The target was a DUF3263 domain-containing protein from Actinomycetes, or possibly one domain of it: MALSQLDLAVLAVERRTFRRRGEKEQAVRDELDLSATRYYQRLNALLDDPEALAADPVLVGRLRRLRDERTAGRDLDVGPAPRGQRDDRQDPPG

The starting binder was an antibody Fv, with its heavy and light chains each numbered sequentially: VH: QVQLQQSGPELVKPGASVKISCKASGYSFTSFAMNWVKQRPGQGLEWIGRILIKYDLKNYSEKFKGKATLTADKSSSTAYMHLSSLTSVDSAVYFCARRPTRSPSGSLLYYWGQGTSVTVSS VL: DILLTQSPAILSVSPGERVSLSCRASQSVEKSLHWYQQRTNGSPRPLIKYTNQLASGIPSRFSGSGSGTDFTLNINSVESEDIADYFCQQTDDTVKTFGAGTKLELK

The two are predicted to dock like this:
């Protein structure tokens, strides 16, 4: 029932602020070796895990509320990064 | 420019351990995984494992579990591989390697260290 | 772990010949199959990414094809600088296995 090391890393990514479109998804690929699709599948499952709430109640509580607001028909700015987004470069000093 | 500078050759006796270093420069060290690859003379390449440096997460090929241990020192931008209980089959060149900076969908290894030769002889 | 089988182990050619190198995977790796060149005393150099995309700086005489379990690296007209070992790698799995290689040599 304890969170895996990868689950903890997913929570750590969610604590960060990303300024550019696609930057988060590039970081996920670089740092976690996950596609955006796999990452968000894992994040969604993680949000329903009581151990995740216990590990970071403020973060997980906030993320659950955001998910619930999207499901209730509020603005549907869905989480998966747009594939092929050019603005996820890291070479130009990212 | 990205550079991966590895430690020098090791000549060791069976049963010993070695620790190979890979000093990275020219990029944000914690933003990329570091991969390790083995090549015996006249043989192909074997992927040993990788360390996701930011989160200190490691994955190893099954063959190398218990043989290799991957660590990193963020302050010196240096990745390490420790090889234990060396025998003659561990004699090889060992590489550290990193994927390209812009790689939207893969982990092709583009930047390679120069290799570190380990020779195990009695 | 996914096994990659390369054939032939050694291929002897004359300059100007067209050659094909095979890589077969023990299970589907879809398109996540890459090719590297390694010259004597050199580090591996990327050639082809994702089955058929040329890596940066690679001449157009190199090409790749395949999917799933069967993959091919082609060199349209071999040049002397192409004498090297060639390796395939899959990255579909978390364990990123390599093939044993094909040595390309001059007749």
């Amino acid at each position: 029932m304890a969170l895996s090391q990868l689950d903890l890393a997913v929570l750590a990514v969610e604590r960060r602020t990303f300024r550019r479109r696609g930057e988060k998804e590039q970081a996920v690929r670089d740092e976690l070796d996950l596609s955006a699709t796999r990452y968000y599948q894992r994040l969604n499952a993680l949000l329903d895990d009581p151990e995740a709430l216990a590990a970071d109640p403020v973060l997980v509580g906030r993320l659950r509320r955001l998910r619930d607001e999207r499901t209730a028909g509020r603005d549907l700015d869905v989480g998966p990064a747009p594939r092929g987004q050019r603005d996820d470069r890291q070479d130009p000093p990212g | 420019q990205v550079q991966l500078q590895q430690s020098g050759p090791e000549l060791v006796k069976p049963g010993a351990s070695v620790k190979i270093s890979c000093k990275a420069s020219g990029y944000s060290f914690t933003s990329f995984a570091m991969n390790w690859v083995k090549q015996r003379p006249g043989q192909g390449l074997e992927w040993i494992g990788r360390i996701l440096i930011k989160y200190d997460l490691k994955n190893y090929s099954e063959k190398f579990k218990g043989k290799a241990t991957l660590t990193a020192d963020k302050s010196s931008s240096t990745a390490y591989m420790h090889l234990s209980s060396l025998t003659s089959v561990d004699s090889a060149v060992y590489f550290c390697a990193r994927r390209p900076t812009r790689s939207p969908s893969g982990s092709l290894l583009y930047y390679w260290g120069q290799g570190t030769s380990v020779t195990v002889s009695s | 772990d996914i096994l990659l089988t390369q054939s032939p182990a050694i291929l002897s050619v004359s300059p100007g010949e067209r050659v094909s190198l095979s890589c077969r995977a023990s299970q589907s790796v879809e398109k996540s199959l890459h090719w590297y060149q390694q010259r004597t005393n050199g580090s591996p150099r990327p050639l082809i990414k994702y089955t058929n995309q040329l890596a940066s700086g690679i001449p157009s005489r190199f090409s790749g094809s395949g999917s799933g379990t069967d993959f091919t690296l082609n060199i349209n007209s071999v040049e002397s600088e192409d004498i090297a070992d060639y390796f395939c790698q899959q990255t579909d799995d978390t364990v990123k296995t390599f093939g044993a290689g094909t040595k390309l040599e001059l007749k």

The site comprised target Gln5, Leu6, Ala9, Ala12, Val13, Gln26, Arg29 to Leu32 and Arg38 in helices, and Arg16 and Asp33 in loops. All structures and binding effects were predicted from computer models, with nothing measured. Each candidate was compared with the parent sequence, the best design up to that point. The starting binder had no reliable pose on the target.

The first candidate swapped heavy lysine 54 to tyrosine and heavy threonine 101 to isoleucine, and was predicted to bind more weakly. These CDR-H2 and CDR-H3 swaps made the loops more hydrophobic, but neither version docked reliably, so contacts could not explain the decline.

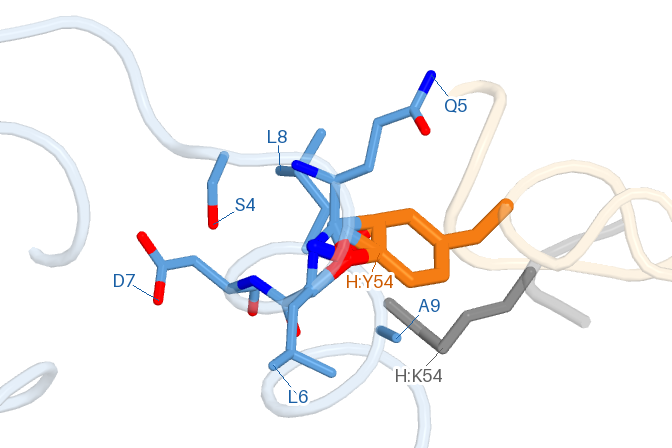
Heavy lysine 54 to tyrosine with target Ser4 to Ala9, the old binder laid onto the new pose (old side chain gray, new orange, target blue). The close-ups each come from a single predicted structure, whose polar contacts are dashed; only those that persist from model to model count as bonds in the text.

Swapping heavy alanine 33 to arginine, arginine 99 to aspartate and serine 107 to alanine was predicted to be harmful. This added a charge to CDR-H1 and reversed one in CDR-H3. The pose remained uncertain, and no single swap could be blamed.

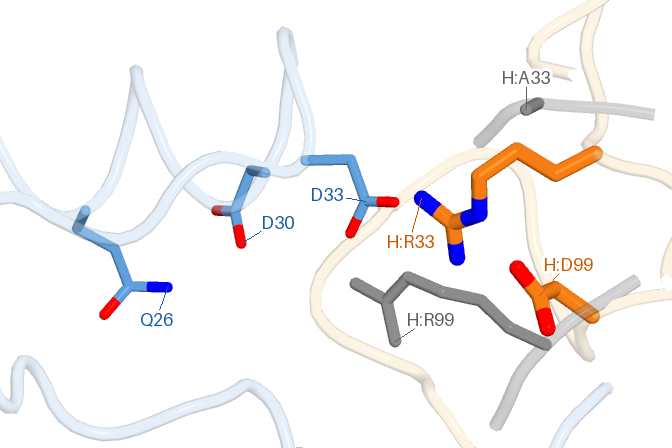
Heavy arginine 99 to aspartate and alanine 33 to arginine, with target Gln26, Asp30 and Asp33.

With heavy arginine 102 to lysine, predicted binding was essentially unchanged. The swap conserved a positive charge in CDR-H3 and left the placement unresolved.

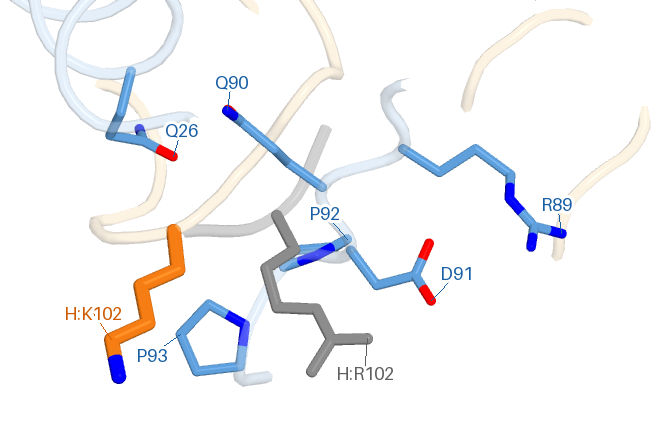
Heavy arginine 102 to lysine, with target Gln26 and Arg89 to Pro93.

Next came light aspartate 93 to glutamate and lysine 96 to arginine, both in CDR-L3, and predicted binding improved. A credible pose emerged, in which light Arg96 formed a salt bridge with target Asp33 and a hydrogen bond to target Gln90, while light Glu93 only grazed Gln90. Arginine's flat guanidinium group pairs well with a carboxylate, which may explain the gain, although the swaps were not separated. Both were carried forward.

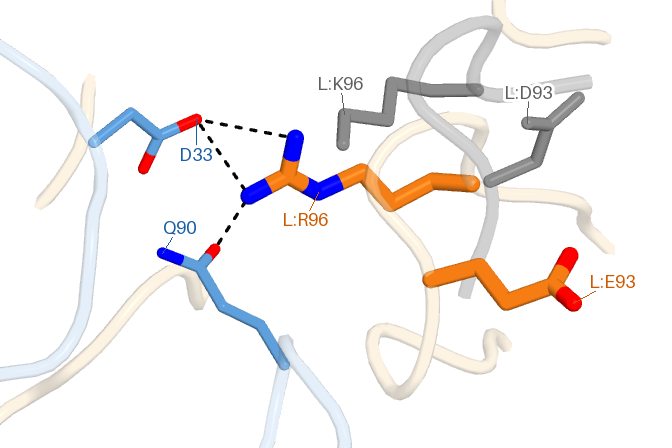
Light lysine 96 to arginine and aspartate 93 to glutamate, with target Asp33 and Gln90.

A candidate with heavy serine 31 to alanine, phenylalanine 32 to tryptophan and alanine 33 to phenylalanine was predicted to bind far more weakly. In the parent sequence, heavy Ser31 brushed target Asp30 and Glu31, heavy Phe32 rested on Asp30, and heavy Ala33 shared a backbone-to-backbone hydrogen bond with Asp30. The candidate had no dependable pose, perhaps because larger rings crowded this close approach by CDR-H1.

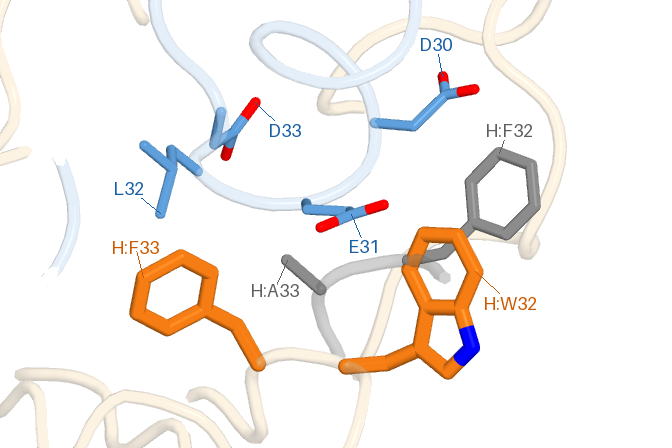
Heavy alanine 33 to phenylalanine and phenylalanine 32 to tryptophan, with target Asp30 to Asp33.

On its own, heavy serine 31 to glycine was predicted to be harmful. The pose became uncertain, which serine's faint contact with target Asp30 and Glu31 hardly explained. Glycine may have loosened the loop in this particular background.

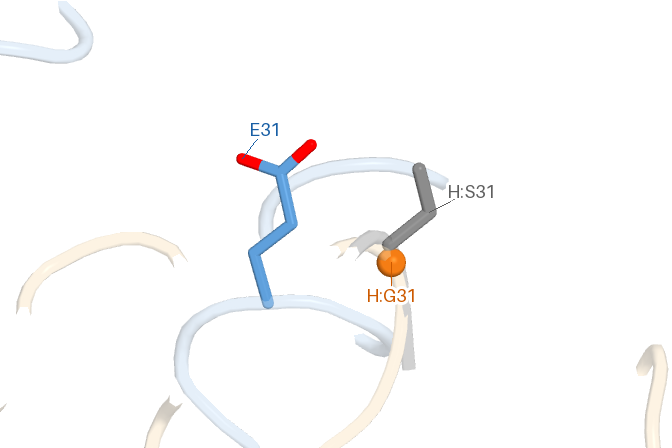
Heavy serine 31 to glycine, with target Glu31.

Heavy serine 31 to glutamine, paired with light glutamate 93 to glycine, greatly reduced predicted binding. The old residues had only skimmed the target, heavy Ser31 at Asp30 and Glu31 and light Glu93 at Gln90, yet the candidate no longer docked convincingly. Such weak contacts left the size of the loss unexplained.

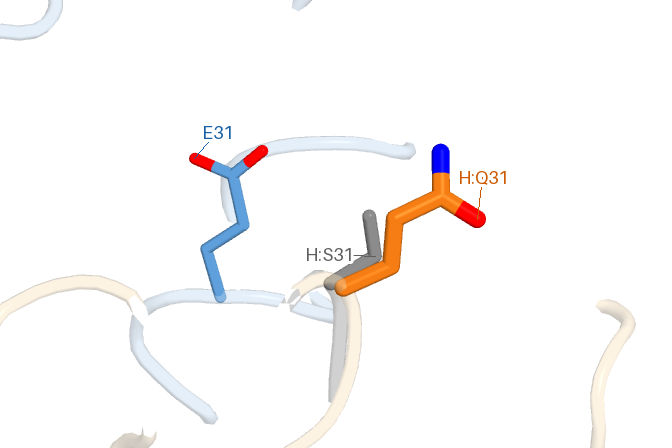
Heavy serine 31 to glutamine with target Glu31, the candidate laid onto the parent sequence's pose.

The swap of heavy tyrosine 55 to asparagine was predicted to be very harmful. This CDR-H2 tyrosine had lain against target Ala9 and Leu32 while hydrogen-bonding to target Glu31, and without it there was no reliable pose. Asparagine can also hydrogen-bond, but it probably lacked the reach and the broad nonpolar face needed here.

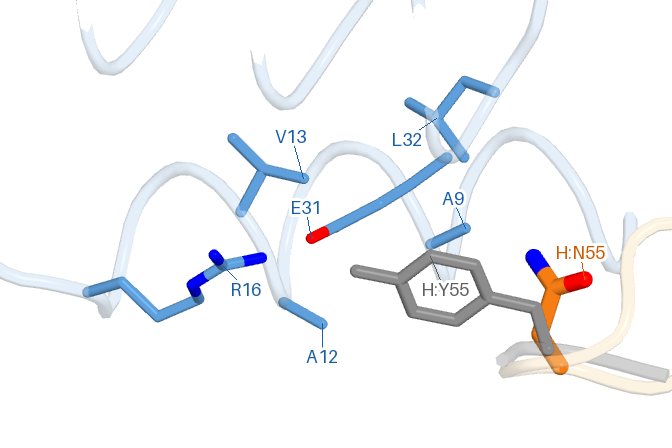
Heavy tyrosine 55 to asparagine with target Ala9, Ala12, Val13, Arg16, Glu31 and Leu32, the candidate laid onto the parent sequence's pose.

Light tyrosine 50 to isoleucine, in CDR-L2, was predicted to be harmless. The tyrosine had leaned on target Asp88, whereas isoleucine found no lasting partner. The pose shifted, and heavy Arg99 lost its hydrogen bond to the backbone of target Arg29. Both contacts appeared dispensable, and the parent sequence stayed as it was.

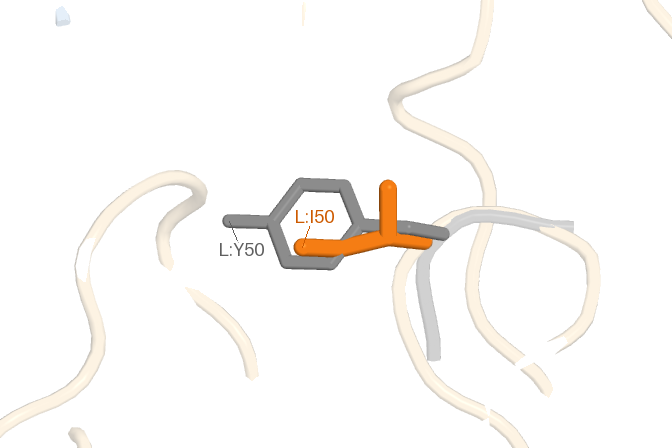
Light tyrosine 50 to isoleucine, the old binder laid onto the new pose, with no target residue near enough to draw.

Predicted binding stayed about level with heavy arginine 102 to tyrosine. Arginine had just reached target Gln26, and the ring settled against that residue in a shifted pose. The closer contact brought no net gain, so the swap was not kept.

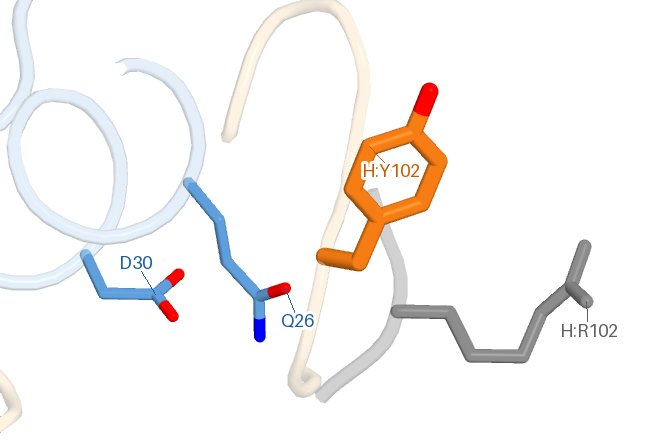
Heavy arginine 102 to tyrosine, with target Gln26 and Asp30.

The candidate carrying heavy proline 104 to aspartate was predicted to bind more tightly. Proline had packed against target Asp87, but aspartate made no persistent contact. The pose moved, and heavy Arg99 lost its hydrogen bond to the target Arg29 backbone. These losses did not account for the gain, though removing proline's rigid ring may have let CDR-H3 settle differently. This became the parent sequence.

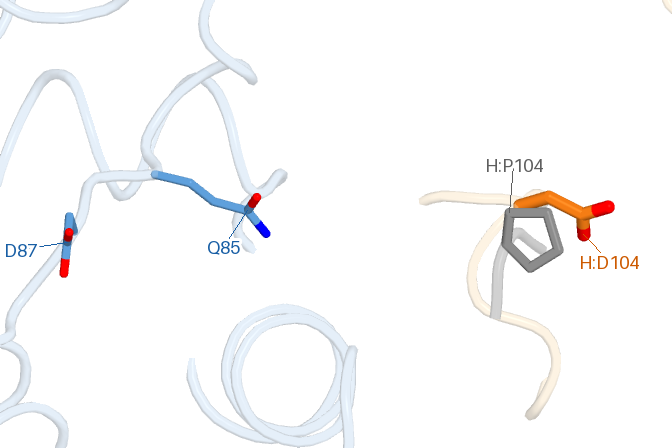
Heavy proline 104 to aspartate, with target Gln85 and Asp87.

Together, heavy leucine 57 to arginine, arginine 99 to proline and glycine 106 to valine were predicted to be severely harmful. Heavy Leu57 had covered target Gln5 and Leu6, and heavy Gly106 had grazed target Arg29. Heavy Arg99 had formed a salt bridge with target Asp30 and lain against Arg29 despite their like charges. No trustworthy pose remained. A charge beside target Leu6, the missing salt bridge or a stiffer CDR-H3 could each have contributed.

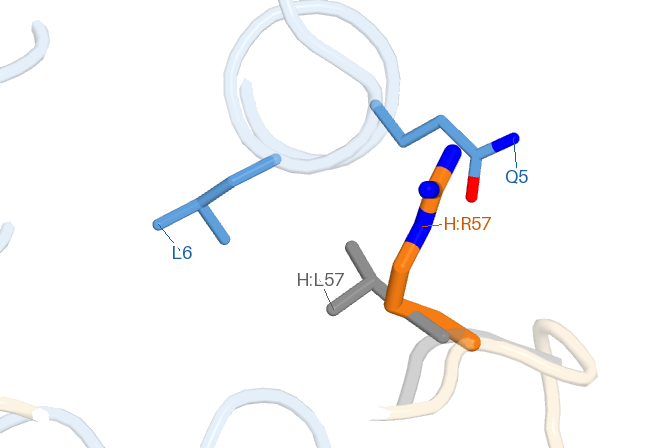
Heavy leucine 57 to arginine with target Gln5 and Leu6, the candidate laid onto the parent sequence's pose.

With heavy leucine 57 to valine, threonine 101 to arginine and arginine 102 to tyrosine, predicted binding improved greatly. Valine kept leucine's packing on target Gln5 and Leu6. Heavy Arg101 lay against target Gln26, replacing threonine's backbone hydrogen bond to it. Heavy Arg102 had lacked a stable partner, but Tyr102 packed on target Gln26 and Arg29 and made a backbone hydrogen bond to target Asp30.

Elsewhere, heavy Leu52 gained contact with target Asp33, and heavy Tyr55 with target Val13. Heavy Arg99 traded its like-charge packing on target Arg29 for a hydrogen bond to that residue's backbone, while heavy Ala33 lost its bond to target Asp30. Since Tyr102 alone had been neutral in an earlier parent sequence, the gain may have depended on the combination. All three swaps were carried forward.

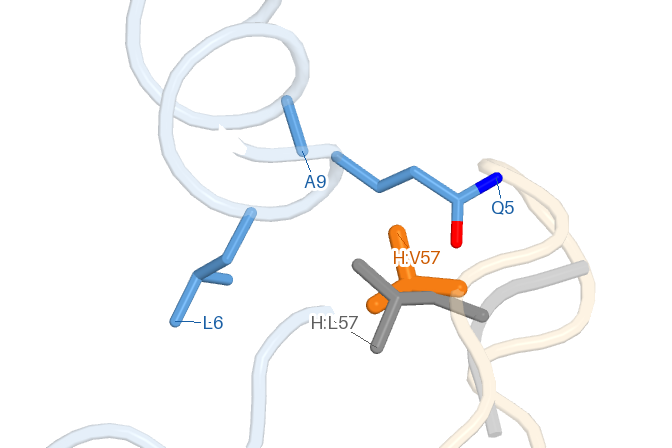
Heavy leucine 57 to valine, with target Gln5, Leu6 and Ala9.

Heavy glycine 106 to serine left predicted binding much the same. Neither residue held a contact with the target. As the pose shifted, heavy Arg99 lost its hydrogen bond to the target Arg29 backbone and came near that residue's positive charge again, apparently at little cost. The swap was not retained.

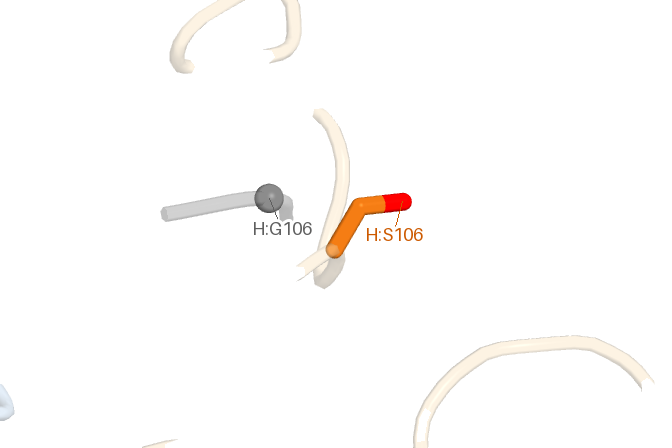
Heavy glycine 106 to serine, the old binder laid onto the new pose, with no target residue close enough to show.

Heavy serine 31 to glycine, heavy serine 103 to glycine and light aspartate 92 to phenylalanine were jointly predicted to be harmless. Heavy Gly31 brushed target Asp30 and Glu31 as serine had, while faint contacts from heavy 103 to target Gln26 and from light 92 to target Arg38 disappeared. Heavy Leu52 left target Asp33, and heavy Arg99 approached the charge of target Arg29. The earlier predicted cost of heavy Gly31 thus seemed to depend on context. The parent sequence stood.

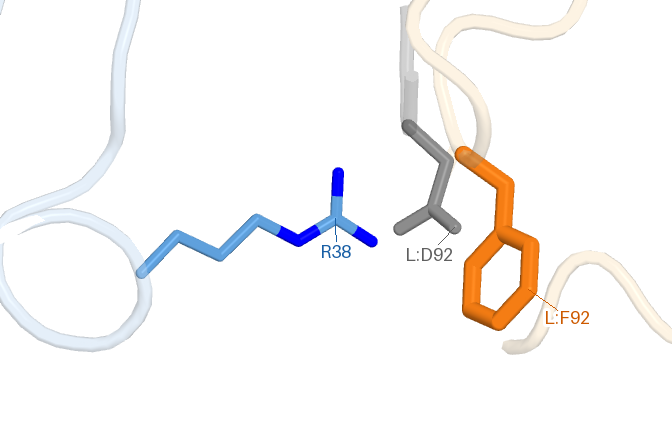
Light aspartate 92 to phenylalanine, with target Arg38.

The best design overall combined light Glu93 and Arg96 with heavy Val57, Arg101, Tyr102 and Asp104. It was predicted to bind far more tightly than the start, with moderate confidence in its modelled interface: VH: QVQLQQSGPELVKPGASVKISCKASGYSFTSFAMNWVKQRPGQGLEWIGRILIKYDVKNYSEKFKGKATLTADKSSSTAYMHLSSLTSVDSAVYFCARRPRYSDSGSLLYYWGQGTSVTVSS VL: DILLTQSPAILSVSPGERVSLSCRASQSVEKSLHWYQQRTNGSPRPLIKYTNQLASGIPSRFSGSGSGTDFTLNINSVESEDIADYFCQQTDETVRTFGAGTKLELK

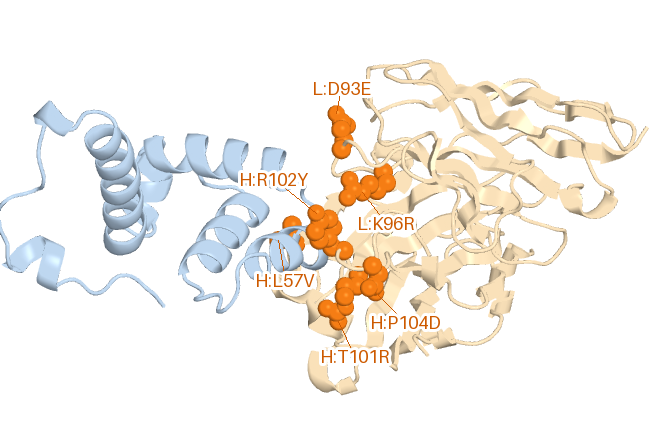
The whole final complex, with the target pale blue, the binder pale orange and side chains that differ from the start as orange spheres.

The predictions favored an aromatic residue with a polar tip at heavy 55, where tyrosine covered target Ala9, Ala12, Val13 and Leu32 and hydrogen-bonded to target Arg16 and Glu31. Around it they favored aliphatic side chains, with heavy Val57 on target Gln5 and Leu6 and heavy Leu52 on target Leu32 and Asp33. They also favored positive charge around target Asp33, which formed salt bridges with heavy Arg50, heavy Arg99 and light Arg96. Along the adjoining target helix, long or flat side chains fitted, with heavy Arg101 on Gln26, heavy Tyr102 on Gln26 and Arg29, and heavy Phe32 on Asp30. Aspartate was preferred to proline at heavy 104, despite making no steady contact.

The clearest thing to avoid, by these predictions, was trading heavy Tyr55 for a small polar residue. Extra bulk at heavy 31 to 33, charge at heavy 57 and removal of heavy Arg99 were also disfavored, though each was tested only alongside other swaps.